# Mutating an antibody Fv against an Evansella transcriptional regulator

The starting design is an antibody Fv set against a transcriptional regulator from Evansella, possibly a single domain of it. All structures and binding effects here are computed; none comes from experiment.

Target: MEKFFQKAQFSGQPIMIMYLSQKGMVTKRLVSVEHINGDSILGFCHLRKAKRRFLLDNILAALPPTSIEIKEYMNVVTKSI

Starting design: VH: QVQLVQSGAEVKKPGSSVKVSCKASGGNFRRSGISWVRQAPGQGLEWMGWIIVNKSLTNYAQKFQGRVIITADESSNTAYMELNSLKSEDTAVYYCAKQEPSGYFFVGGSATNGFDIWGQGTMVTVSS VL: DIVLTQTPLSLPVSLGDQASISCRSSQSLDESSGYTFLHWYLQKPGQSPKLLIYKVSNRASGVPDRFSGSGSGTDFTLKISRVEAEDLGVYFCSQGEILGSTTFGAGTKLELK

Co-folded model of the target and the binder:
Amino acid sequence: MEKFFQKAQFSGQPIMIMYLSQKGMVTKRLVSVEHINGDSILGFCHLRKAKRRFLLDNILAALPPTSIEIKEYMNVVTKSI
Amino acid sequence: QVQLVQSGAEVKKPGSSVKVSCKASGGNFRRSGISWVRQAPGQGLEWMGWIIVNKSLTNYAQKFQGRVIITADESSNTAYMELNSLKSEDTAVYYCAKQEPSGYFFVGGSATNGFDIWGQGTMVTVSS
Amino acid sequence: DIVLTQTPLSLPVSLGDQASISCRSSQSLDESSGYTFLHWYLQKPGQSPKLLIYKVSNRASGVPDRFSGSGSGTDFTLKISRVEAEDLGVYFCSQGEILGSTTFGAGTKLELK
């Protein structure tokens, strides 16, 4: 997992994550990785249009996004948190 | 080498409960997704539910919702499936199965997403 | 829930025959993520199922190239170009999104005539 995030940080390509919130909900987030530390990543969340910290322990899946997903998330006005 | 070793065969009466264990050796159990799949004699495969071990996050097939409880114990690398209110049609071999030998549920585009590691199966017989 | 319908349920063959097994889903399996999580398993008598093909067309490790998978949308096919004795058993298709439910087809028994 960590090597996947390091590659994304280095290339500047966004990634799709499935993230477990503290409320127990799983959501999809398109994220541009900015910084990685031992237990979290700091990245720009394209859904929220804001920087956020994501705990590695709460990232349930991480994938390269499709071109369709990049369009949808990067062109979408924020609809929820 | 990841292996899943299940508890032994059980004979149960209708109305009782059974709890089958699935012990993992090798790999990363903490971030594992463990599914339970059953097979009645001469029948096909039926998915019952999964657990993400370190989050105790579960997802149950609707048919088993309310009767199945899937749990895990990180300290013993063991997942459990408990099926309550047993009926004769619950007579089956119960398998545990794991996605991703690396212990991740799904990371990167090359991951299988399939069940590539299976336990040996546990026969549960429900009879009066 | 998504229902997977396999045909035929029994496929008698001679060794060396080409075999073809169909799996049809009640809903399109084309996901917005670009992945179709349609998998094939082989279960030999007295054994646990084994992953054969994942994500429509990818062979699992150690699976011979006489096995191929194809399809999209609702229609998927497993082909065996030349059936060998070790290929006999029951074939199951499955589907499941990441973190979703999994369903299986009813199975196709590949057996000698």

Numbering is sequential along each chain. VH Arg30, Arg31 and Lys55 form salt bridges with target Asp57, while VH Ile52 rests on target Leu60. In CDR-H3, VH Phe106 makes a backbone hydrogen bond with target Ala62, and VH Tyr104 and Val107 touch target Met1 and Phe4, respectively. In CDR-L3, VL Ile98 and Leu99 cover target Met18, Leu60 and Leu63. Each round mutates the parent sequence, the best design so far.

## Round 1

VH Lys55 (CDR-H2), which engages target Leu20, Asp57 and Asn58, goes to Ser, and VH Phe106 to Met. VL Tyr35 (CDR-L1), grazing target Pro64, goes to Val. Predicted binding after these mutations is weaker. No reliable pose emerges; serine's lack of reach and charge may contribute.

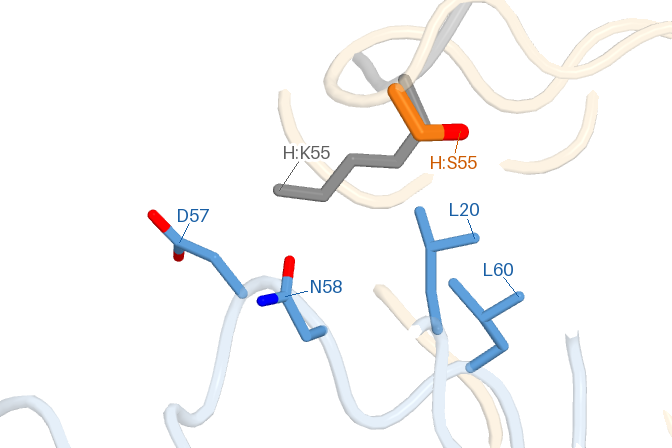
VH Lys55 to Ser by target Leu20, Asp57 and Asn58, with old side chains gray, new ones orange and target residues blue. Only one of the repeated predictions is pictured each time, with dashes for its possible hydrogen bonds; the text counts only contacts that most of the models share.

## Round 2

VH Val107, on target Phe4, goes to Pro. In CDR-L1, VL Ser33 goes to Tyr and Gly34 to Ser; both only brush target Thr66. If these mutations are introduced, binding is expected to improve, and they are carried forward.

VL Tyr33 lies on target Leu63, VL Ser34 hydrogen-bonds to the target Pro64 backbone, and VL Tyr35 settles against that proline. This anchoring probably outweighs the lost contacts at VH 107 and Ile52.

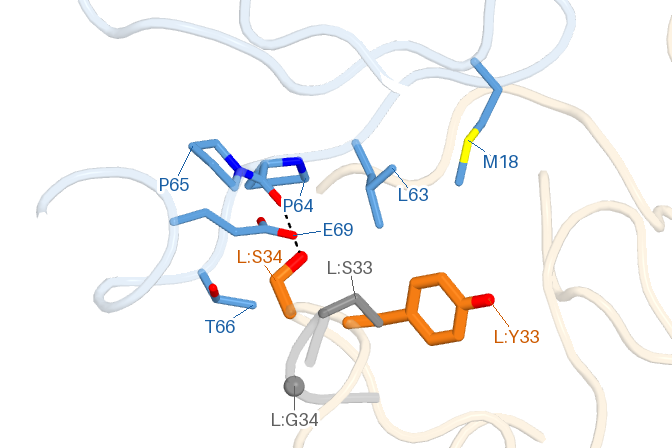
VL Ser33 to Tyr and Gly34 to Ser near target Leu63, Pro64 and Thr66.

## Round 3

VH Phe105 (CDR-H3), backbone-bonded to target Ala62, goes to Tyr. VL Ser34 goes to Pro and Tyr35 to Ser, both at target Pro64. Predicted binding goes down. VH Tyr105 adds packing on target Met1, Phe4 and Phe5, but apparently not enough: proline forfeits the hydrogen bond, and the small serine loses contact.

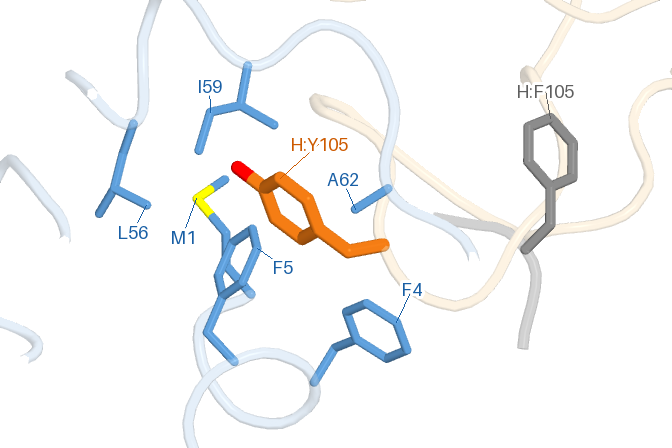
VH Phe105 to Tyr near target Met1, Phe4, Phe5 and Ala62, with the old binder overlaid on the new pose.

## Round 4

VH Leu57 (CDR-H2), on target Val26, goes to Ile; VL Tyr35, on target Pro64, to Phe; and VL Leu99, on target Met18 and Leu60, to Phe. Relative to the parent sequence, these mutations are predicted to strongly disfavor complex formation. No dependable pose remains. All retain hydrophobic character, so shape may matter.

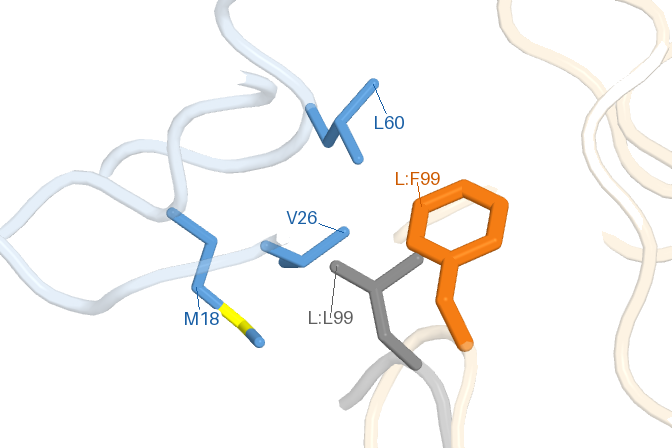
VL Leu99 to Phe beside target Met18, Val26 and Leu60.

## Round 5

VH Phe105, bonded to target Ala62, goes to Tyr; VH Asn113 (CDR-H3), without steady contact, to Asp; and VL Tyr35, on target Pro64, to Lys. Under these mutations, the modelled interface becomes much weaker. The pose is uncertain, though lysine plausibly replaces a ring poorly against proline.

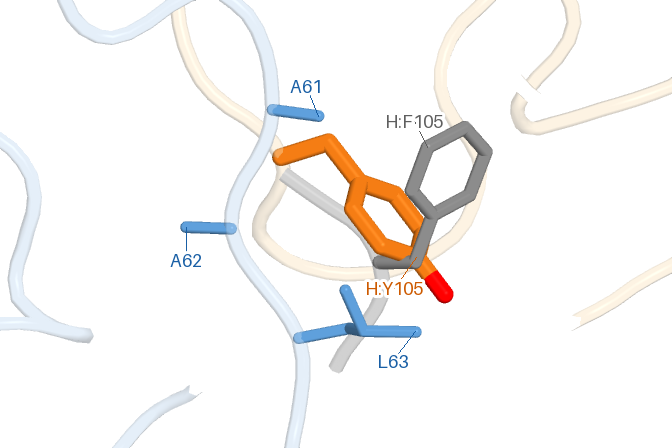
VH Phe105 to Tyr near target Ala61, Ala62 and Leu63, overlaid on the parent's pose.

## Round 6

VH Lys55, salt-bridged to target Asp57, goes to Arg; VH Gly103 (CDR-H3), backbone-bonded to target Ala62, to Ala; and VL Tyr33, on target Leu63, to Asn. Computed binding afterward is weaker. The latter two keep their contacts, but VH Arg55 loses the salt bridge and the hydrogen bond to target Asn58, suggesting that charge alone is insufficient.

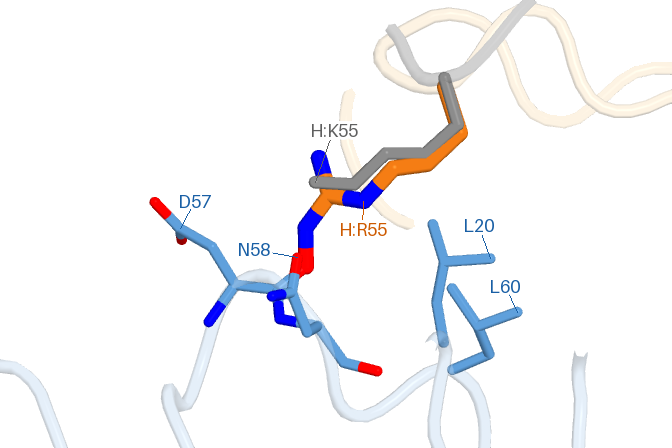
VH Lys55 to Arg beside target Leu20, Asp57 and Asn58.

## Round 7

VH Arg31 (CDR-H1), now without steady contact, goes to Tyr; VH Phe105, bonded to target Ala62, to Pro; and VL Tyr35, on target Pro64, to Phe. With these introduced, binding is expected to weaken. VH Tyr31 hydrogen-bonds to target Asp57 and VL Phe35 adds target Leu63. However, proline has no amide hydrogen to donate, and the lost backbone bond may dominate.

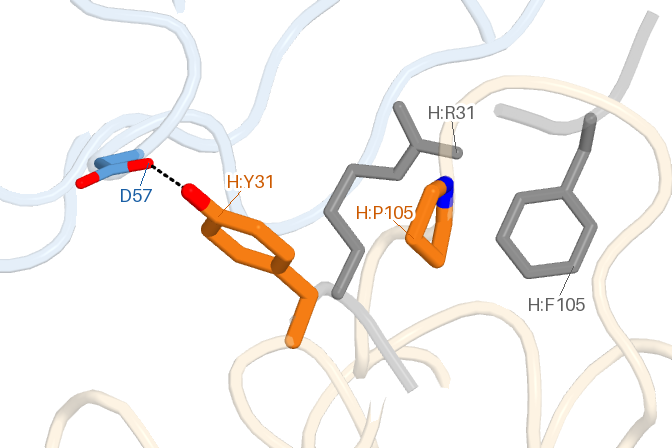
VH Phe105 to Pro and Arg31 to Tyr with target Asp57, the old binder overlaid on the new pose.

## Round 8

VH Asn54 (CDR-H2), grazing target Asp57, goes to Arg. In CDR-H3, VH Pro107 returns to Val and Ser110 goes to Gly; neither has steady contact. Predicted binding goes up, and this becomes the parent sequence.

The pose shifts, and VH Arg54 hydrogen-bonds to the backbone of target Asp57 and Ile59, while VH Lys55 gives up its bonds to that aspartate. Arginine's reach and multiple donors probably help, although the CDR-H3 mutations may also contribute.

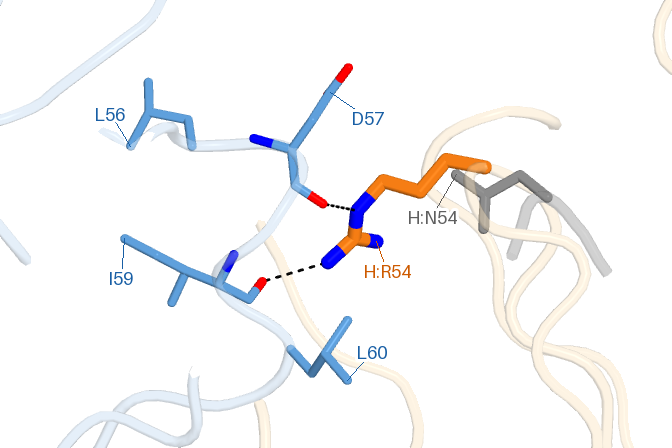
VH Asn54 to Arg beside target Asp57 and Ile59.

## Round 9

VH Arg54, bonded to target Asp57 and Ile59, goes to Ile; VH Lys55, on target Leu20 and Asn58, to Tyr; and VH Phe105, now on target Ile59, Ala61 and Ala62, to Leu. Against the parent sequence, the set seems in the model to strongly disfavor binding. VH Tyr55 still makes hydrogen bonds, but Ile54 disengages and Leu105 moves to target Met1. Losing arginine's donors is a likely cost.

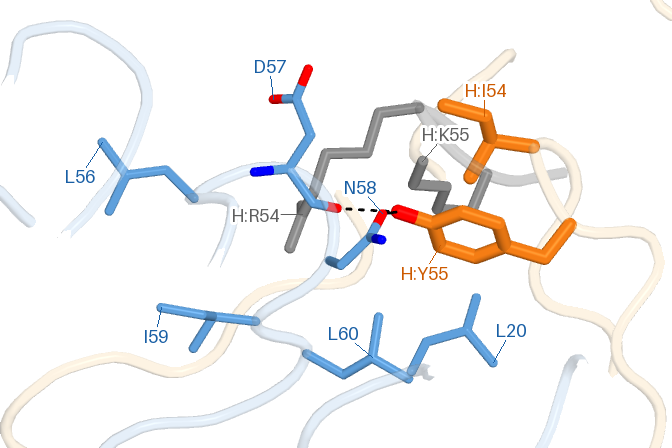
VH Lys55 to Tyr and Arg54 to Ile near target Leu20, Asp57, Asn58 and Ile59.

## Round 10

VH Ile52 (CDR-H2) goes to Lys and Leu57 to Glu, both at the edge of target Leu60. VH Gly110, without steady contact, returns to Ser. The predicted interface becomes much weaker. No pose is trustworthy, perhaps because two charges now face a hydrophobic patch.

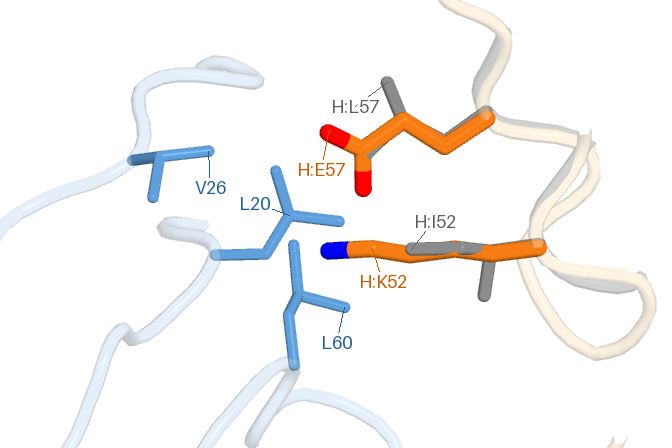
VH Ile52 to Lys and Leu57 to Glu near target Leu20, Val26 and Leu60, overlaid on the parent's pose.

## Round 11

VH Arg30 (CDR-H1), paired with target Asp57, goes to His; VH Tyr104, now without steady contact, to Lys; and VL Tyr33, on target Leu63, to Arg. Modelled binding after these mutations is weaker. The pose shifts and VL Arg33 pairs with target Glu72, apparently too little to offset losing the VH Arg30 salt bridge and the VL Ser34 hydrogen bond.

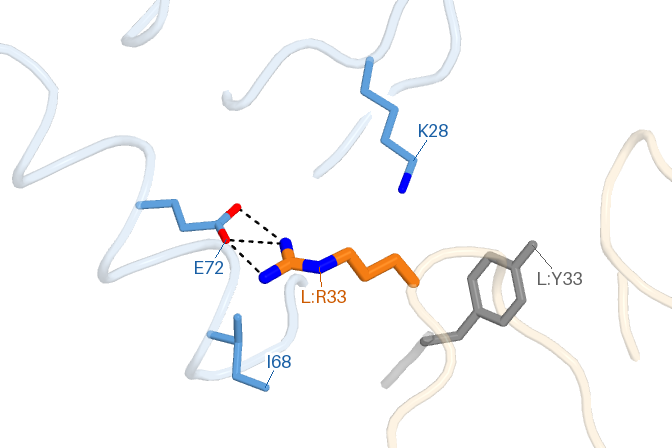
VL Tyr33 to Arg near target Lys28 and Glu72, with the old binder overlaid on the new pose.

## Round 12

VH Arg30 goes to Lys and Arg54 to Gln, both at target Asp57, and the disengaged VH Tyr104 goes to Phe. If these are introduced, binding is predicted to weaken. VH Phe104 packs against target Phe4, Ala62, Leu63 and Pro64, but both shorter replacements for arginine lose their bonds, which probably matters more.

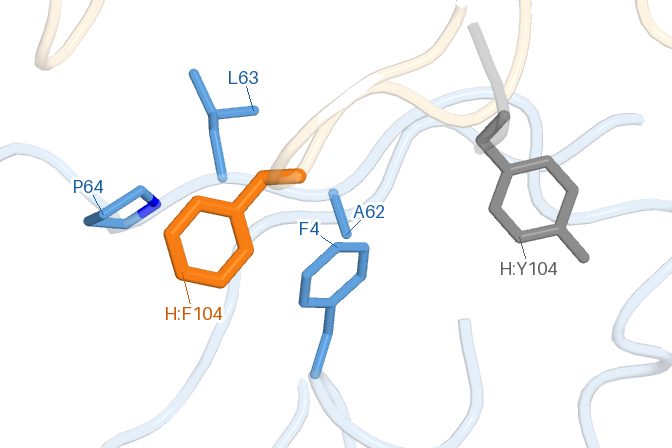
VH Tyr104 to Phe near target Phe4, Leu63 and Pro64, with the old binder overlaid on the new pose.

## Round 13

VH Arg30, paired with target Asp57, goes to Gly; the disengaged VH Tyr104 to Phe; and VL Ser34, bonded to target Pro64, to Gly. Computed binding drops sharply. VH Phe104 again finds hydrophobic partners, and VH Arg31 and Arg54 pair with target Asp57. Yet both glycines lack contact and VH Arg54 loses its bonds to the target backbone, which salt bridges apparently cannot replace.

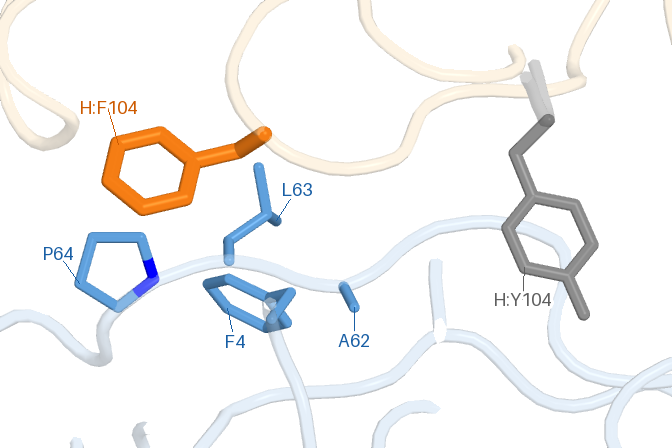
VH Tyr104 to Phe by target Phe4, Ala62, Leu63 and Pro64, with the old binder overlaid on the new pose.

## Round 14

VH Arg54, bonded to target Asp57 and Ile59, goes to Lys; VL Tyr35, on target Pro64, to Leu; and VL Leu99, on target Met18 and Leu60, to Ala. Relative to the parent sequence, these are predicted to strongly disfavor complex formation. VH Lys54 pairs with target Asp57 but misses Ile59. VL Leu35 and Ala99 leave their old partners, and VL Ser34 lets go, so the damage is probably shared.

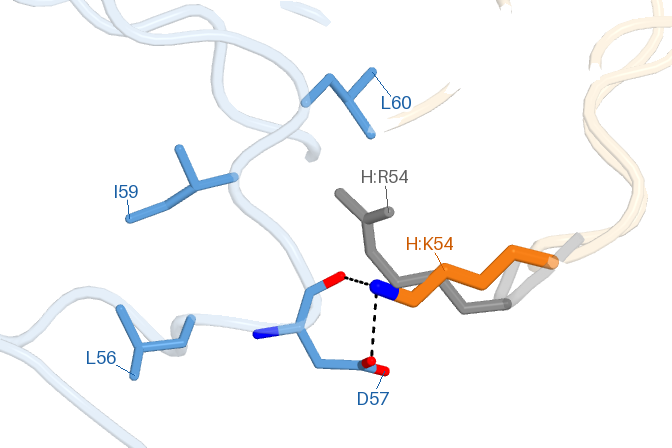
VH Arg54 to Lys beside target Asp57 and Ile59.

## Round 15

VH Gly33 (CDR-H1), without steady contact, goes to Glu, and VH Phe105, on target Ile59, Ala61 and Ala62, to Gly. Under these mutations, the predicted interface becomes stronger, and both are kept.

Neither new residue makes much contact. Instead, VH Val107 and Gly109 form backbone hydrogen bonds with target Ala62 and Leu60, and VH Phe106 gains packing on Ala62. Glycine may let CDR-H3 align with this target strand, though its effect is not isolated.

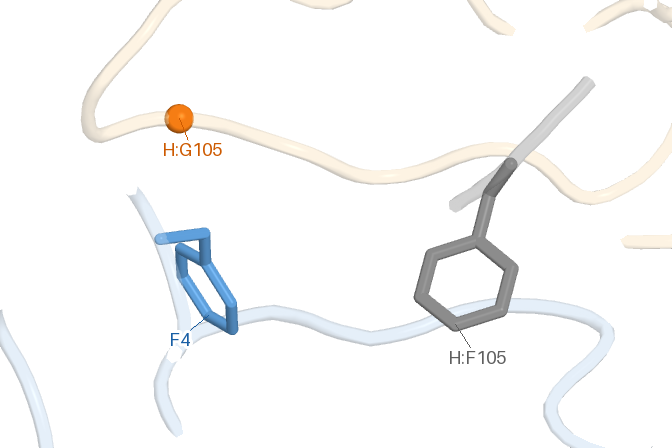
VH Phe105 to Gly near target Phe4, with the old binder overlaid on the new pose.

## Round 16

VH Arg30, paired with target Asp57, goes to Gly; VH Phe106, on target Met1, Phe4, Ala61 and Ala62, to Tyr; and VL Ser34, bonded to target Pro64, to Thr. Predicted binding afterward is much weaker. VL Thr34 adds hydrogen bonds, but VH Tyr106 leaves its hydrophobic site to bond with target Asp57. VH Gly30 disengages and VH Arg54 loses its bonds to the target backbone, likely compounding the cost.

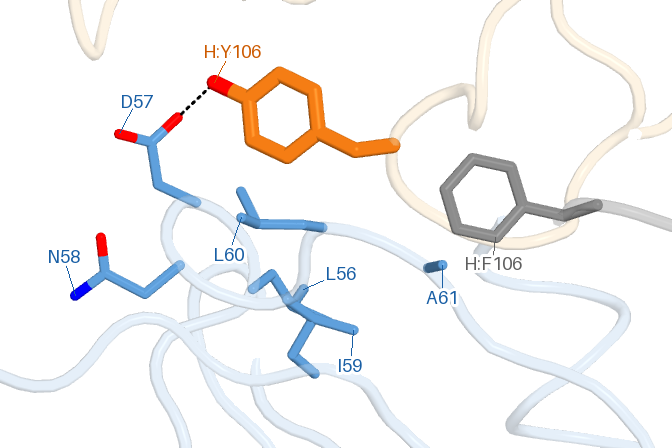
VH Phe106 to Tyr near target Asp57, Ile59 and Leu60, with the old binder overlaid on the new pose.

## Round 17

VH Lys55, on target Leu20 and hydrogen-bonded to Asn58, goes to Phe. VH Phe106, spanning target Met1, Phe4, Ala61 and Ala62, goes to Leu. With these introduced, binding is expected to weaken greatly. VH Phe55 packs but cannot offer lysine's hydrogen bond, and the smaller Leu106 retains only the alanines. The backbone bonds of VH Val107 and Gly109 give way to one from Gly108, suggesting that the loop slips.

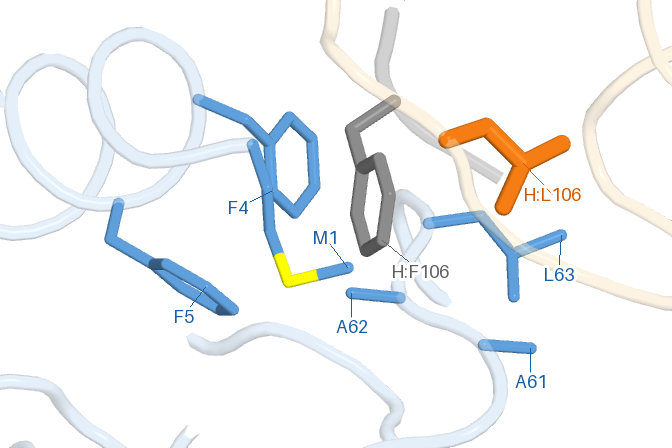
VH Phe106 to Leu near target Met1, Phe4, Ala61 and Ala62.

## The final design and what the target favors

The best design comes from round 15, with a confidently modelled interface and much stronger predicted binding than the start. It carries VH Glu33, Arg54, Gly105 and Gly110, and VL Tyr33 and Ser34.

Final design: VH: QVQLVQSGAEVKKPGSSVKVSCKASGGNFRRSEISWVRQAPGQGLEWMGWIIVRKSLTNYAQKFQGRVIITADESSNTAYMELNSLKSEDTAVYYCAKQEPSGYGFVGGGATNGFDIWGQGTMVTVSS VL: DIVLTQTPLSLPVSLGDQASISCRSSQSLDESYSYTFLHWYLQKPGQSPKLLIYKVSNRASGVPDRFSGSGSGTDFTLKISRVEAEDLGVYFCSQGEILGSTTFGAGTKLELK

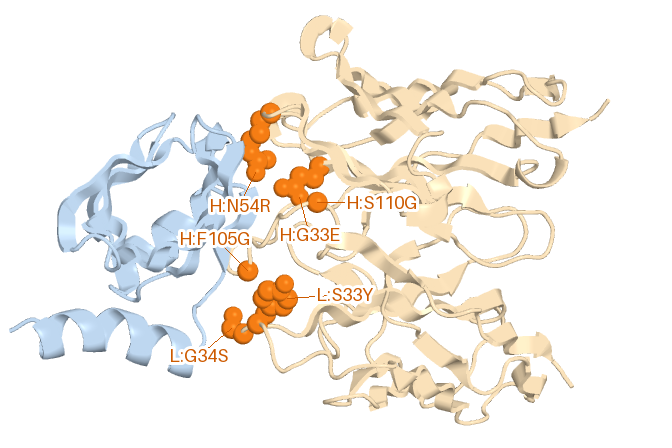
The final complex, target pale blue and binder pale orange, with side chains that differ from the start as orange spheres.

Because mutations come in groups, individual preferences are inferences. Around target Asp57 to Ile59, the predictions favor long, basic donors: VH Arg30 for the salt bridge, Arg54 for the target backbone and Lys55 for Asn58. They favor a glycine-rich CDR-H3 pairing with target Leu60 and Ala62, with VH Phe106 reaching target Met1 and Phe4. At target Pro64, they favor a small donor, VL Ser34, beside aromatic VL Tyr35. Aliphatic VL Ile98 and Leu99 suit target Met18, Leu60 and Leu63.

The predictions argue against charges at VH 52 and 57, against assuming that arginine and lysine are interchangeable, and against trading these anchors for extra packing or salt bridges elsewhere.